The binder, a nanobody, covers a patch of β-strands and adjoining loops on an IPT/TIG domain-containing protein from Euteleostomi. This surface offers a cluster of isoleucines, a proline flanked by serines, and a glycine-rich turn beside a tryptophan. All structures and binding outcomes described here come from computation, not from experiment.

Target sequence: MATPCIKAISPSEGWTTGGATVIIIGDNFFDGLQVIFGTMLVWSELITPHAIRVQTPPRHIPGVVEVTLSYKSKQFCKGTPGRFIYTVKVQAQLF

Starting binder sequence: QVQLQESGGGLVQPGGSLRLSCAASGSTFRFNVMGWYRQDPGKGRELVALITIDRITFYAGSVKGRFTISRDNAKNTVYLEMSSLKPEDTAVYYCNADRQGPGGRAEEFWGQGTQVTVSS

Folding the sequences together gives this model.
């Protein structure tokens, strides 16, 4: 069995409030493969063996999180994780 | 209020081509993922193609190599160029887009659909 791996995430940034749709891009994806944003398990939808759709979880702190995969408590992509950048939506910039 | 408007459907002979367009109005917010789904009467909607804001594309196996999805982020518009059309491509085609919504859930939008009919 080939090991799931992440090659890219698109888009690779979003607001800390979460709820942004992103696509995890890679190889050897299958139904039941779980996506981890930092330490947060997220609901995911398999699109193809190369693409998983997720909605980003909210996070209190801005910054970069590592995105990894999990199945039955085994983690994948720890040496080559995806990266997602959380940013804060600044109210003053909306005026 | 976000509205998605499809255009470009119609009747075409097998082997022909069509270009679908879908423009989003009522929002300056960018859509992370836009796409096209299609549906025959009495069946569920099936994915045709998706495109991310970074223009990474994904296609259903049945259309790969024949259809091309693209987007114009400045116009909030997504396109589907269909070539080598077959009778089995006959369906209502729906535009889909989402944006970041409250409470950590994406807010999803659908167009009203445009009919594509492929027959001799």

Residues are numbered sequentially along each chain, not by an antibody scheme. At the start, the binder's CDR1 loop lies against target P11, T21 and I23, CDR2 spans target S10, P11, I23, I25 and A51, and CDR3 meets the turn from target W15 to T21, along with Q55. Each mutant is made from, and compared with, the best design so far, called the baseline.

## Mutant 1: V33I, D54E, Y59F

Together, V33I, D54E and Y59F enhance predicted affinity for the target. In CDR2, D54 hydrogen bonds only to target S10, whereas the longer E54 also reaches the side chain and backbone of target S12 and rests against P11. In CDR1, I33 keeps the valine's contacts with target T21 and I23. Position 59 makes no steady contact in either form, and binder T52 loses its packing against target I23. The glutamate's reach is a plausible source of the gain, though it is not isolated here. All three mutations enter the baseline.

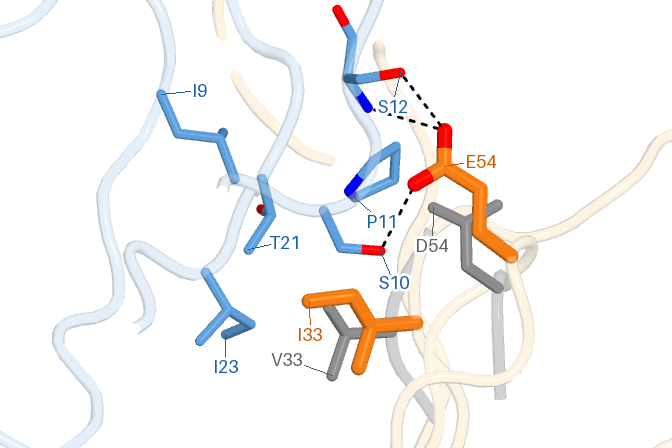
D54E and V33I near target S10, P11, S12, T21 and I23, with old side chains in gray, new ones in orange and target residues in blue. These views use one predicted model apiece and draw its polar contacts as dashes; a bond that most other predictions lack is treated as absent in the text.

## Mutant 2: G101R

Against the baseline, G101R is predicted to lose heavily on binding. G101 in CDR3 only grazes target G18 and G19, yet with arginine there the binder cannot be placed confidently. The loop, as it stands, may lack the room or flexibility for a large side chain. The baseline is unchanged.

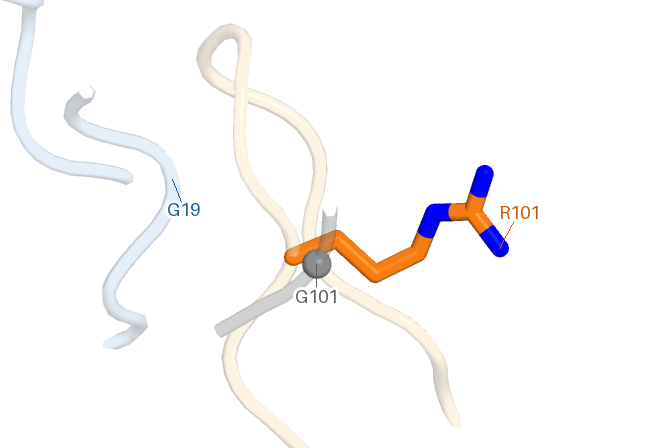
G101R beside target G19.

## Mutant 3: T52Y, F58W, Q100F, A106L

The variant with T52Y, F58W, Q100F and A106L loses to the baseline on predicted affinity by a wide margin. In the baseline's CDR2, T52 hydrogen bonds to target S10, and F58 covers target I23, I25 and A51. In CDR3, Q100 bonds to the backbone of target W15 and G18, and the backbone of A106 bonds to target G19 and Q55. The mutant has no reliable binding mode. Every replacement is bulkier, and phenylalanine lacks glutamine's amide, so crowding and lost hydrogen bonds are both plausible. None is kept.

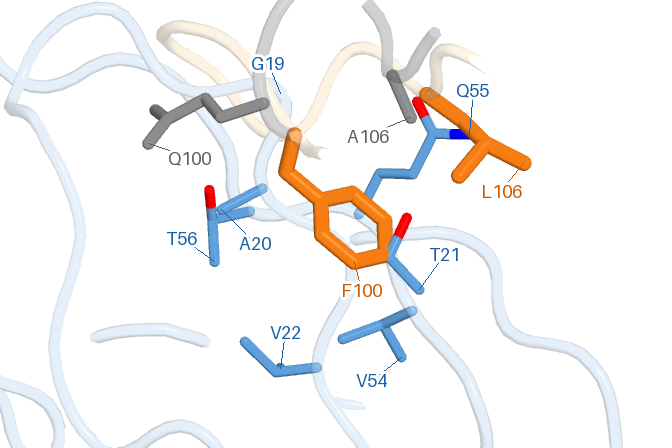
Q100F and A106L, laid onto the baseline pose, with target G19, A20, T21 and Q55.

## Mutant 4: I33L, T52H, R99N, A106Q

Carrying I33L, T52H, R99N and A106Q, the modelled complex appears far less stable than the baseline. Binder R99 only brushes target G19, but the other mutations alter firm contacts: I33 with target T21 and I23, T52 with target S10, and A106 with target G19 and Q55. The mutant's placement is uncertain, so the loss cannot be traced to any one of them. The set is dropped.

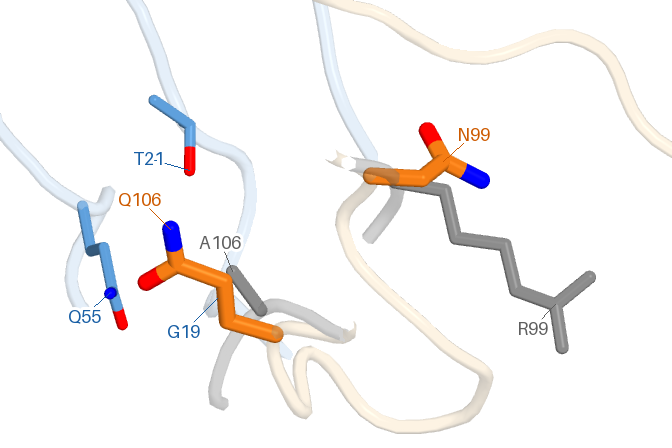
A106Q and R99N, superimposed on the baseline pose, near target G19, T21 and Q55.

## Mutant 5: D98N, Q100W, G104N

Predicted affinity for the variant with D98N, Q100W and G104N goes down sharply. All three lie in CDR3, where D98 hydrogen bonds to target T21, Q100 bonds to the backbone of the target's turn, and G104 skims that turn. No dependable complex emerges. Tryptophan may be unable to stand in for the slender glutamine, although the lost charge or the lost glycine could also matter. The baseline stands.

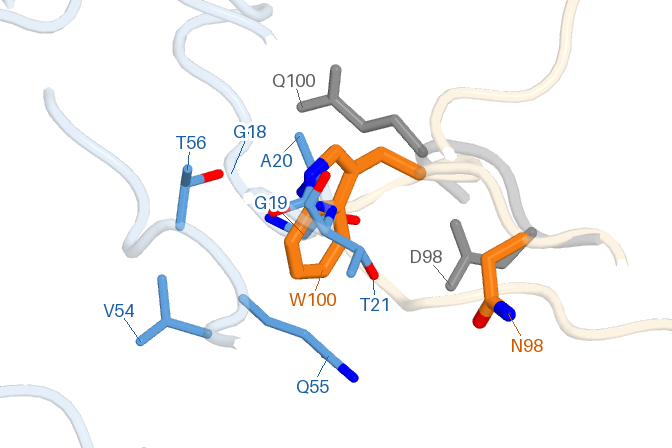
Q100W and D98N, laid onto the baseline pose, with target G18, G19, A20, T21 and Q55.

## Mutant 6: Q100D, G104R, R105P, A106P

The substitutions Q100D, G104R, R105P and A106P greatly reduce predicted affinity and leave the binder's position unresolved. Aspartate may be too short to reproduce the bonds from Q100 to target W15 and G18. Proline has no backbone NH, and consecutive prolines could distort the stretch where A106 pairs with target G19. Binder G104 and R105 make only light contact in the baseline. These mutations are discarded.

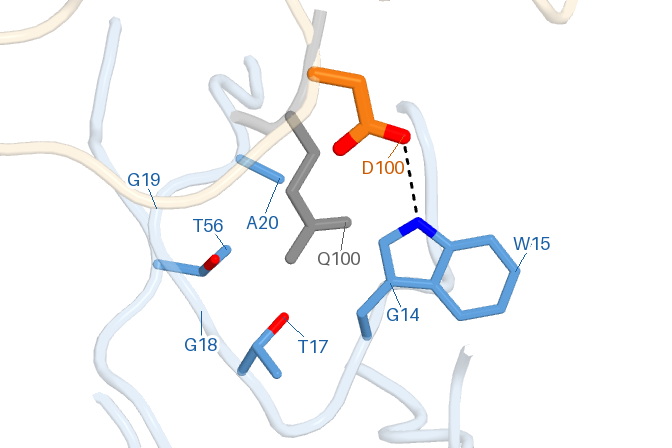
Q100D among target W15, T17, G18, G19 and A20.

## Mutant 7: A106V

Against the baseline, A106V is expected to lose badly on binding. The alanine sits against target Q55 while its backbone hydrogen bonds to target G19 and Q55, and valine alone is enough to prevent confident placement. With the main chain so close to the target, a larger nonpolar group may not fit this version of the loop. Valine is not adopted.

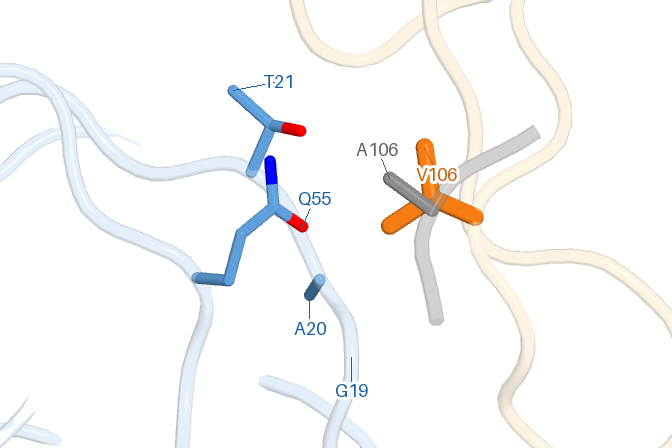
A106V beside target G19, A20, T21 and Q55.

## Mutant 8: T52I, D98S, A106I

The variant with T52I, D98S and A106I falls far behind the baseline on computed affinity and has no well-defined binding mode. T52I removes the hydroxyl suited to bonding with target S10, and D98S shortens the side chain that reaches target T21. A106I adds nonpolar bulk where valine has just fared poorly. Any of these could contribute, and none is retained.

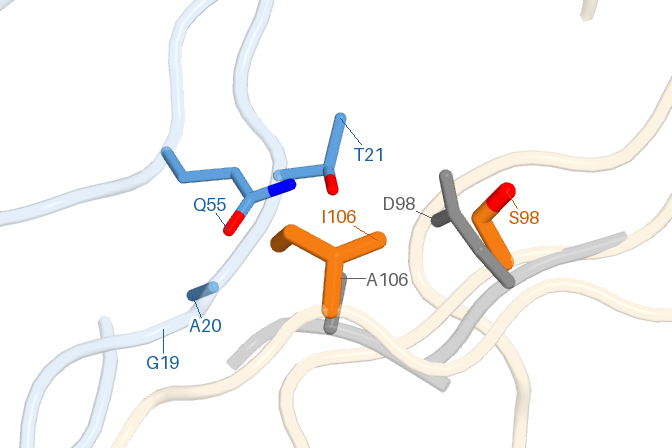
A106I and D98S, overlaid on the baseline pose, near target G19, A20, T21 and Q55.

## Mutant 9: G101R, G103S, R105G, A106S

Carrying G101R, G103S, R105G and A106S, the modelled complex appears more stable than the baseline. Where R105 only brushes target G19 and Q55, G105 forms a backbone-to-backbone hydrogen bond with target G18. S106 hydrogen bonds to target Q55, without the alanine's bond to G19, while R101 and S103 touch the target lightly. Elsewhere, binder P102 gains packing against target W15, I33 against target P11, and E54 against target S12.

G101R is strongly unfavorable alone, so its effect evidently depends on its neighbors. The glycine at 105 may supply flexibility that is lost at 101. All four mutations join the baseline.

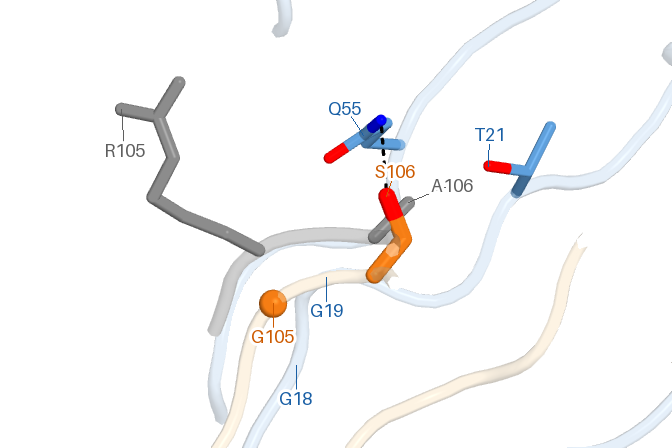
A106S and R105G with target G18, G19, T21 and Q55.

## Mutant 10: F58V

Predicted affinity for the F58V variant goes up. The CDR2 phenylalanine lies across target I23, I25 and A51, whereas valine reaches only A51, and binder L50 now settles against target I23. Removing the ring may let the neighboring side chains fit the hydrophobic patch more closely, even though position 58 itself touches less. F58V is carried forward. In this new baseline, the backbone of binder S106 pairs with that of target G19.

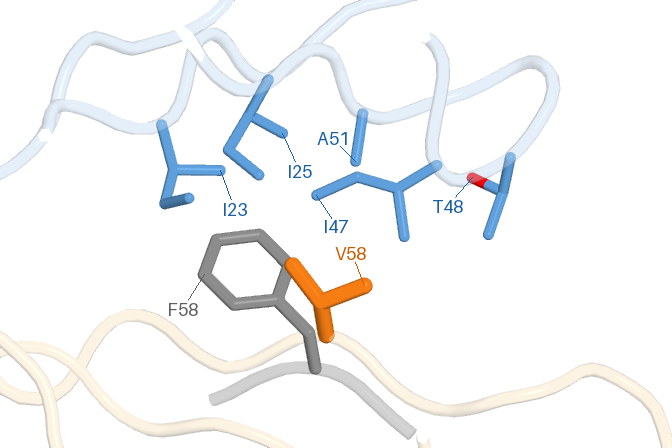
F58V near target I23, I25, I47, T48 and A51.

## Mutant 11: Q100G

The Q100G substitution greatly reduces predicted affinity. Glutamine hydrogen bonds to the backbone of target W15 and G18 and packs against W15 and A20, while glycine merely grazes target A20 and T21. Binder P102 also loses its contact with target K89, and S106 its backbone bond with target G19. This single change suggests that the glutamine anchors the surrounding loop, and the baseline keeps it.

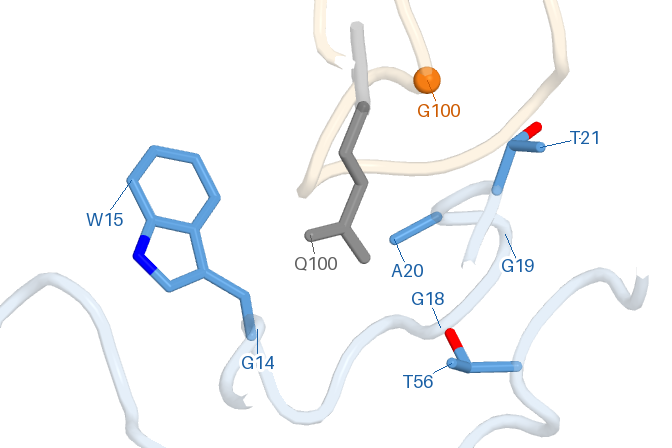
Q100G among target W15, G18, G19, A20 and T21.

## Mutant 12: L50D, I56P, G105S

Against the baseline, the combination of L50D, I56P and G105S is predicted to lose heavily on binding, and no trustworthy placement is found. L50D puts a charge where leucine meets the nonpolar target I23. I56P constrains the CDR2 backbone where isoleucine lies against target S10 and I25, and G105S may disturb the backbone bond to target G18. These effects cannot be separated, and the baseline is retained.

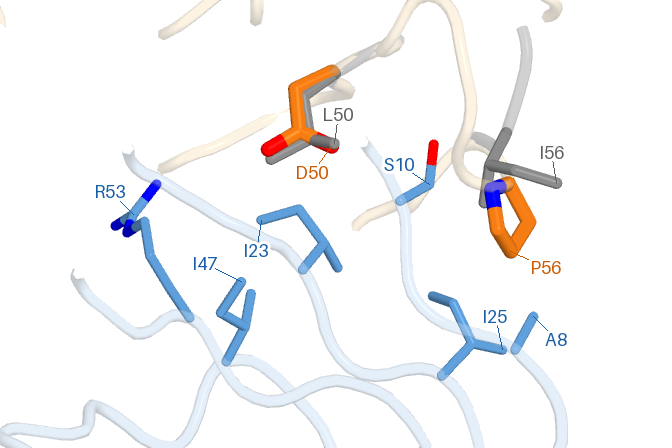
L50D and I56P, laid onto the baseline pose, with target S10, I23, I25 and R53.

## Mutant 13: T52R

The T52R variant loses to the baseline on predicted affinity by a large margin. Threonine hydrogen bonds to target S10 and fits against S10 and P11, whereas the arginine mutant has no reliable orientation on the target. A long, charged side chain probably overfills this site, a reading consistent with the earlier mutants carrying tyrosine, histidine or isoleucine here. T52 stays.

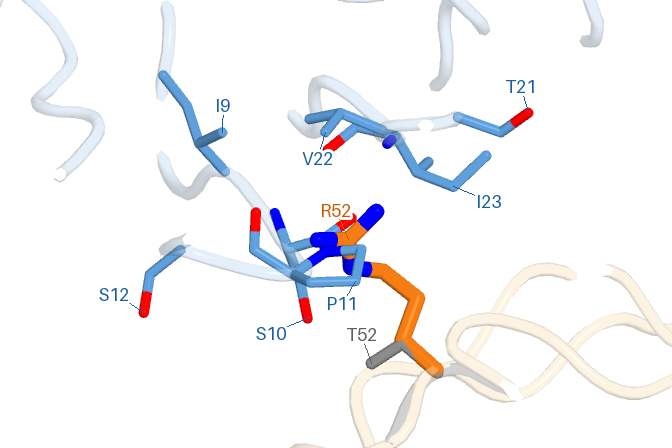
T52R, superimposed on the baseline pose, near target S10, P11, S12 and I23.

## Mutant 14: I56V

Carrying I56V, the modelled complex appears about as stable as the baseline. Valine preserves the CDR2 packing against target S10 and I25, so isoleucine's extra carbon seems to add little. With no clear gain, the baseline keeps I56.

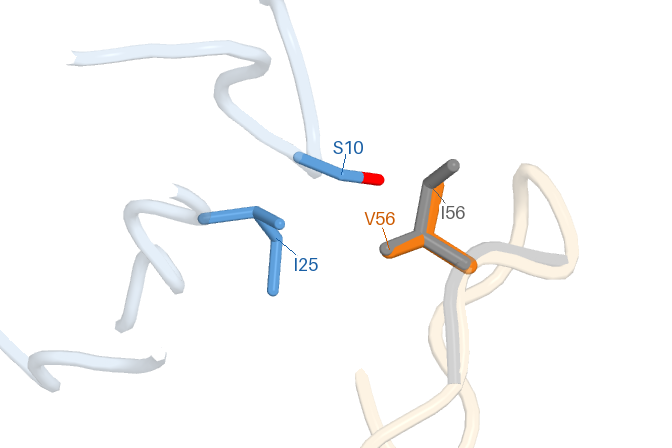
I56V beside target S10 and I25.

## Mutant 15: I33V, E54D, R101G, S106A

Predicted affinity for the variant with I33V, E54D, R101G and S106A goes down. Each mutation restores a starting residue. D54 keeps its bond to target S10 but gives up P11 and S12, V33 loses target P11, and A106 lacks the backbone bond to target G19. Position 101 remains peripheral.

Packing also shifts elsewhere: binder F29 replaces P102 against target W15, T52 trades target P11 for I23, D98 packs against target T21, and L50 leaves target I23. The result fits a benefit from glutamate at 54, again without isolating it. The reversions are not kept.

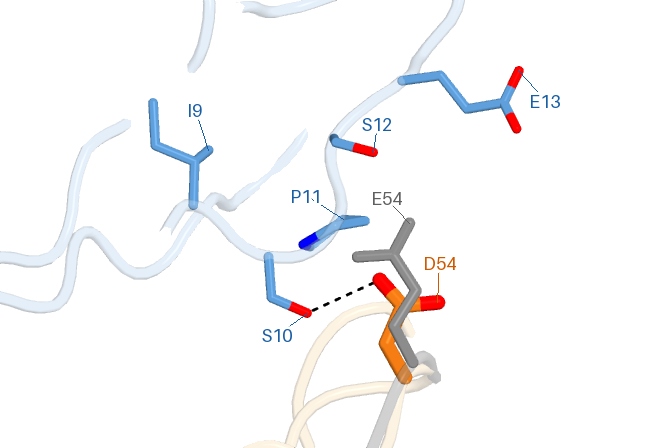
E54D with target I9, S10, P11, S12 and E13.

## Mutant 16: I33L, F59I, G105L

Together, I33L, F59I and G105L strongly reduce predicted affinity. L33 retains target I23 but not P11 or T21, suggesting that shape matters here as well as hydrophobicity. L105 loses the backbone bond to target G18, and position 59 gives up a faint contact with target T48. Binder S106 gains hydrogen bonds to target G19 and T21, but L50 loses target I23, T52 loses target P11, and Q100 loses its bond to target W15. The new bonds apparently do not compensate, and the baseline stands.

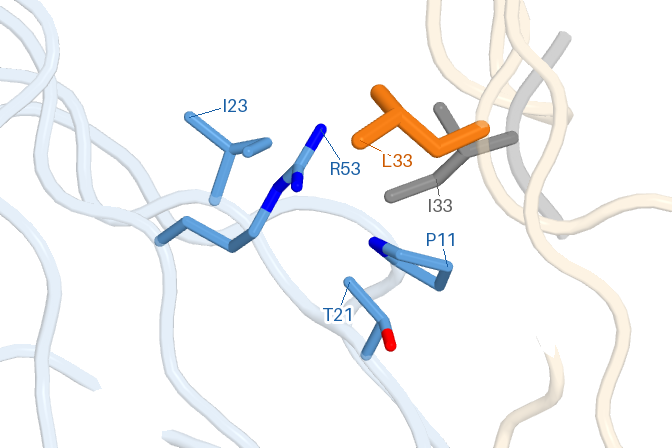
I33L near target P11, T21, I23 and R53.

## Mutant 17: S106T

Against the baseline, S106T likely ties on predicted binding. Threonine still hydrogen bonds to the backbone of target G19, while binder T52 gains packing against target I23 and Q100 against target G18. Threonine is branched like valine, so branching alone cannot explain the A106V result. The hydroxyl or the remodelled CDR3 may make the difference. The baseline keeps S106.

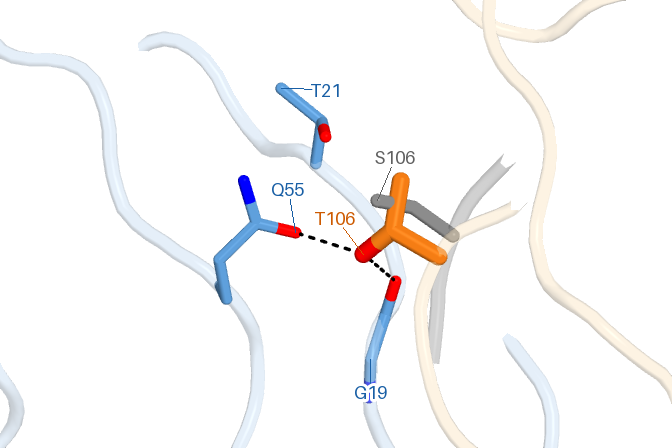
S106T beside target G19, T21 and Q55.

## Mutant 18: E54T, Q100V, G104L

The variant with E54T, Q100V and G104L trails far behind the baseline on computed affinity and cannot be positioned with confidence. Threonine is probably too short to bridge target S10 and S12 as E54 does, and valine's side chain cannot make the bonds from Q100 to target W15 and G18. Leucine adds bulk where G104 skims target T17 and G18. None of these is carried forward.

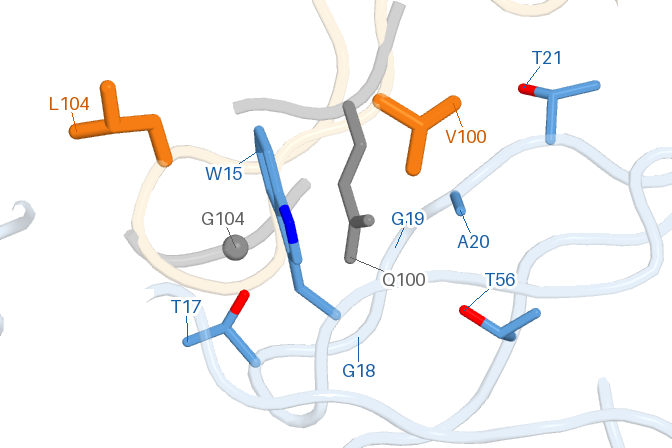
Q100V and G104L, laid onto the baseline pose, with target W15, T17, G18, G19 and A20.

## The final design

The best design is mutant 10, which carries V33I, D54E, F58V, Y59F, G101R, G103S, R105G and A106S. Its predicted binding is far better than that of the starting nanobody, and its interface is modelled with confidence.

Final binder sequence: QVQLQESGGGLVQPGGSLRLSCAASGSTFRFNIMGWYRQDPGKGRELVALITIERITVFAGSVKGRFTISRDNAKNTVYLEMSSLKPEDTAVYYCNADRQRPSGGSEEFWGQGTQVTVSS

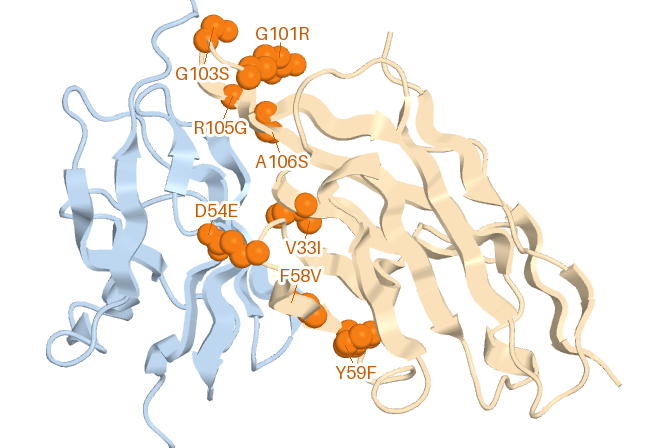
The whole final complex, with the target in pale blue, the binder in pale orange and the side chains that differ from the start as orange spheres.

## What this target wants from a binder

At the target's glycine-rich turn, the predictions favor hydrogen bonds to exposed backbone. Binder Q100 is the clearest anchor, accompanied by glycine at 105 and a small hydroxyl-bearing residue, serine or threonine, at 106. Around them, binder D98 bonds to target T21, and P102 lies against target W15 and K89 while its backbone bonds to T17.

At target S10, P11 and S12, the favored binder pairs a compact threonine at 52 with a glutamate at 54 that reaches both serines, while N32, I33 and I53 surround the proline. Over target I23, I25 and A51, the predictions favor moderate aliphatic side chains: isoleucine at 33, leucine at 50, isoleucine or valine at 56, and valine rather than phenylalanine at 58. Framework Y37 adds a hydrogen bond to target R53.

Single mutations argue against arginine at 52, removal of the Q100 side chain, and valine at 106 in the original loop. Combined mutants warn less directly against other large residues at 52 and 106, a charge at 50, leucine at 33, new prolines at the interface, and replacing G104 or G105. CDR3 mutations are best judged together, since a residue disfavored alone can belong to a loop with better predicted binding.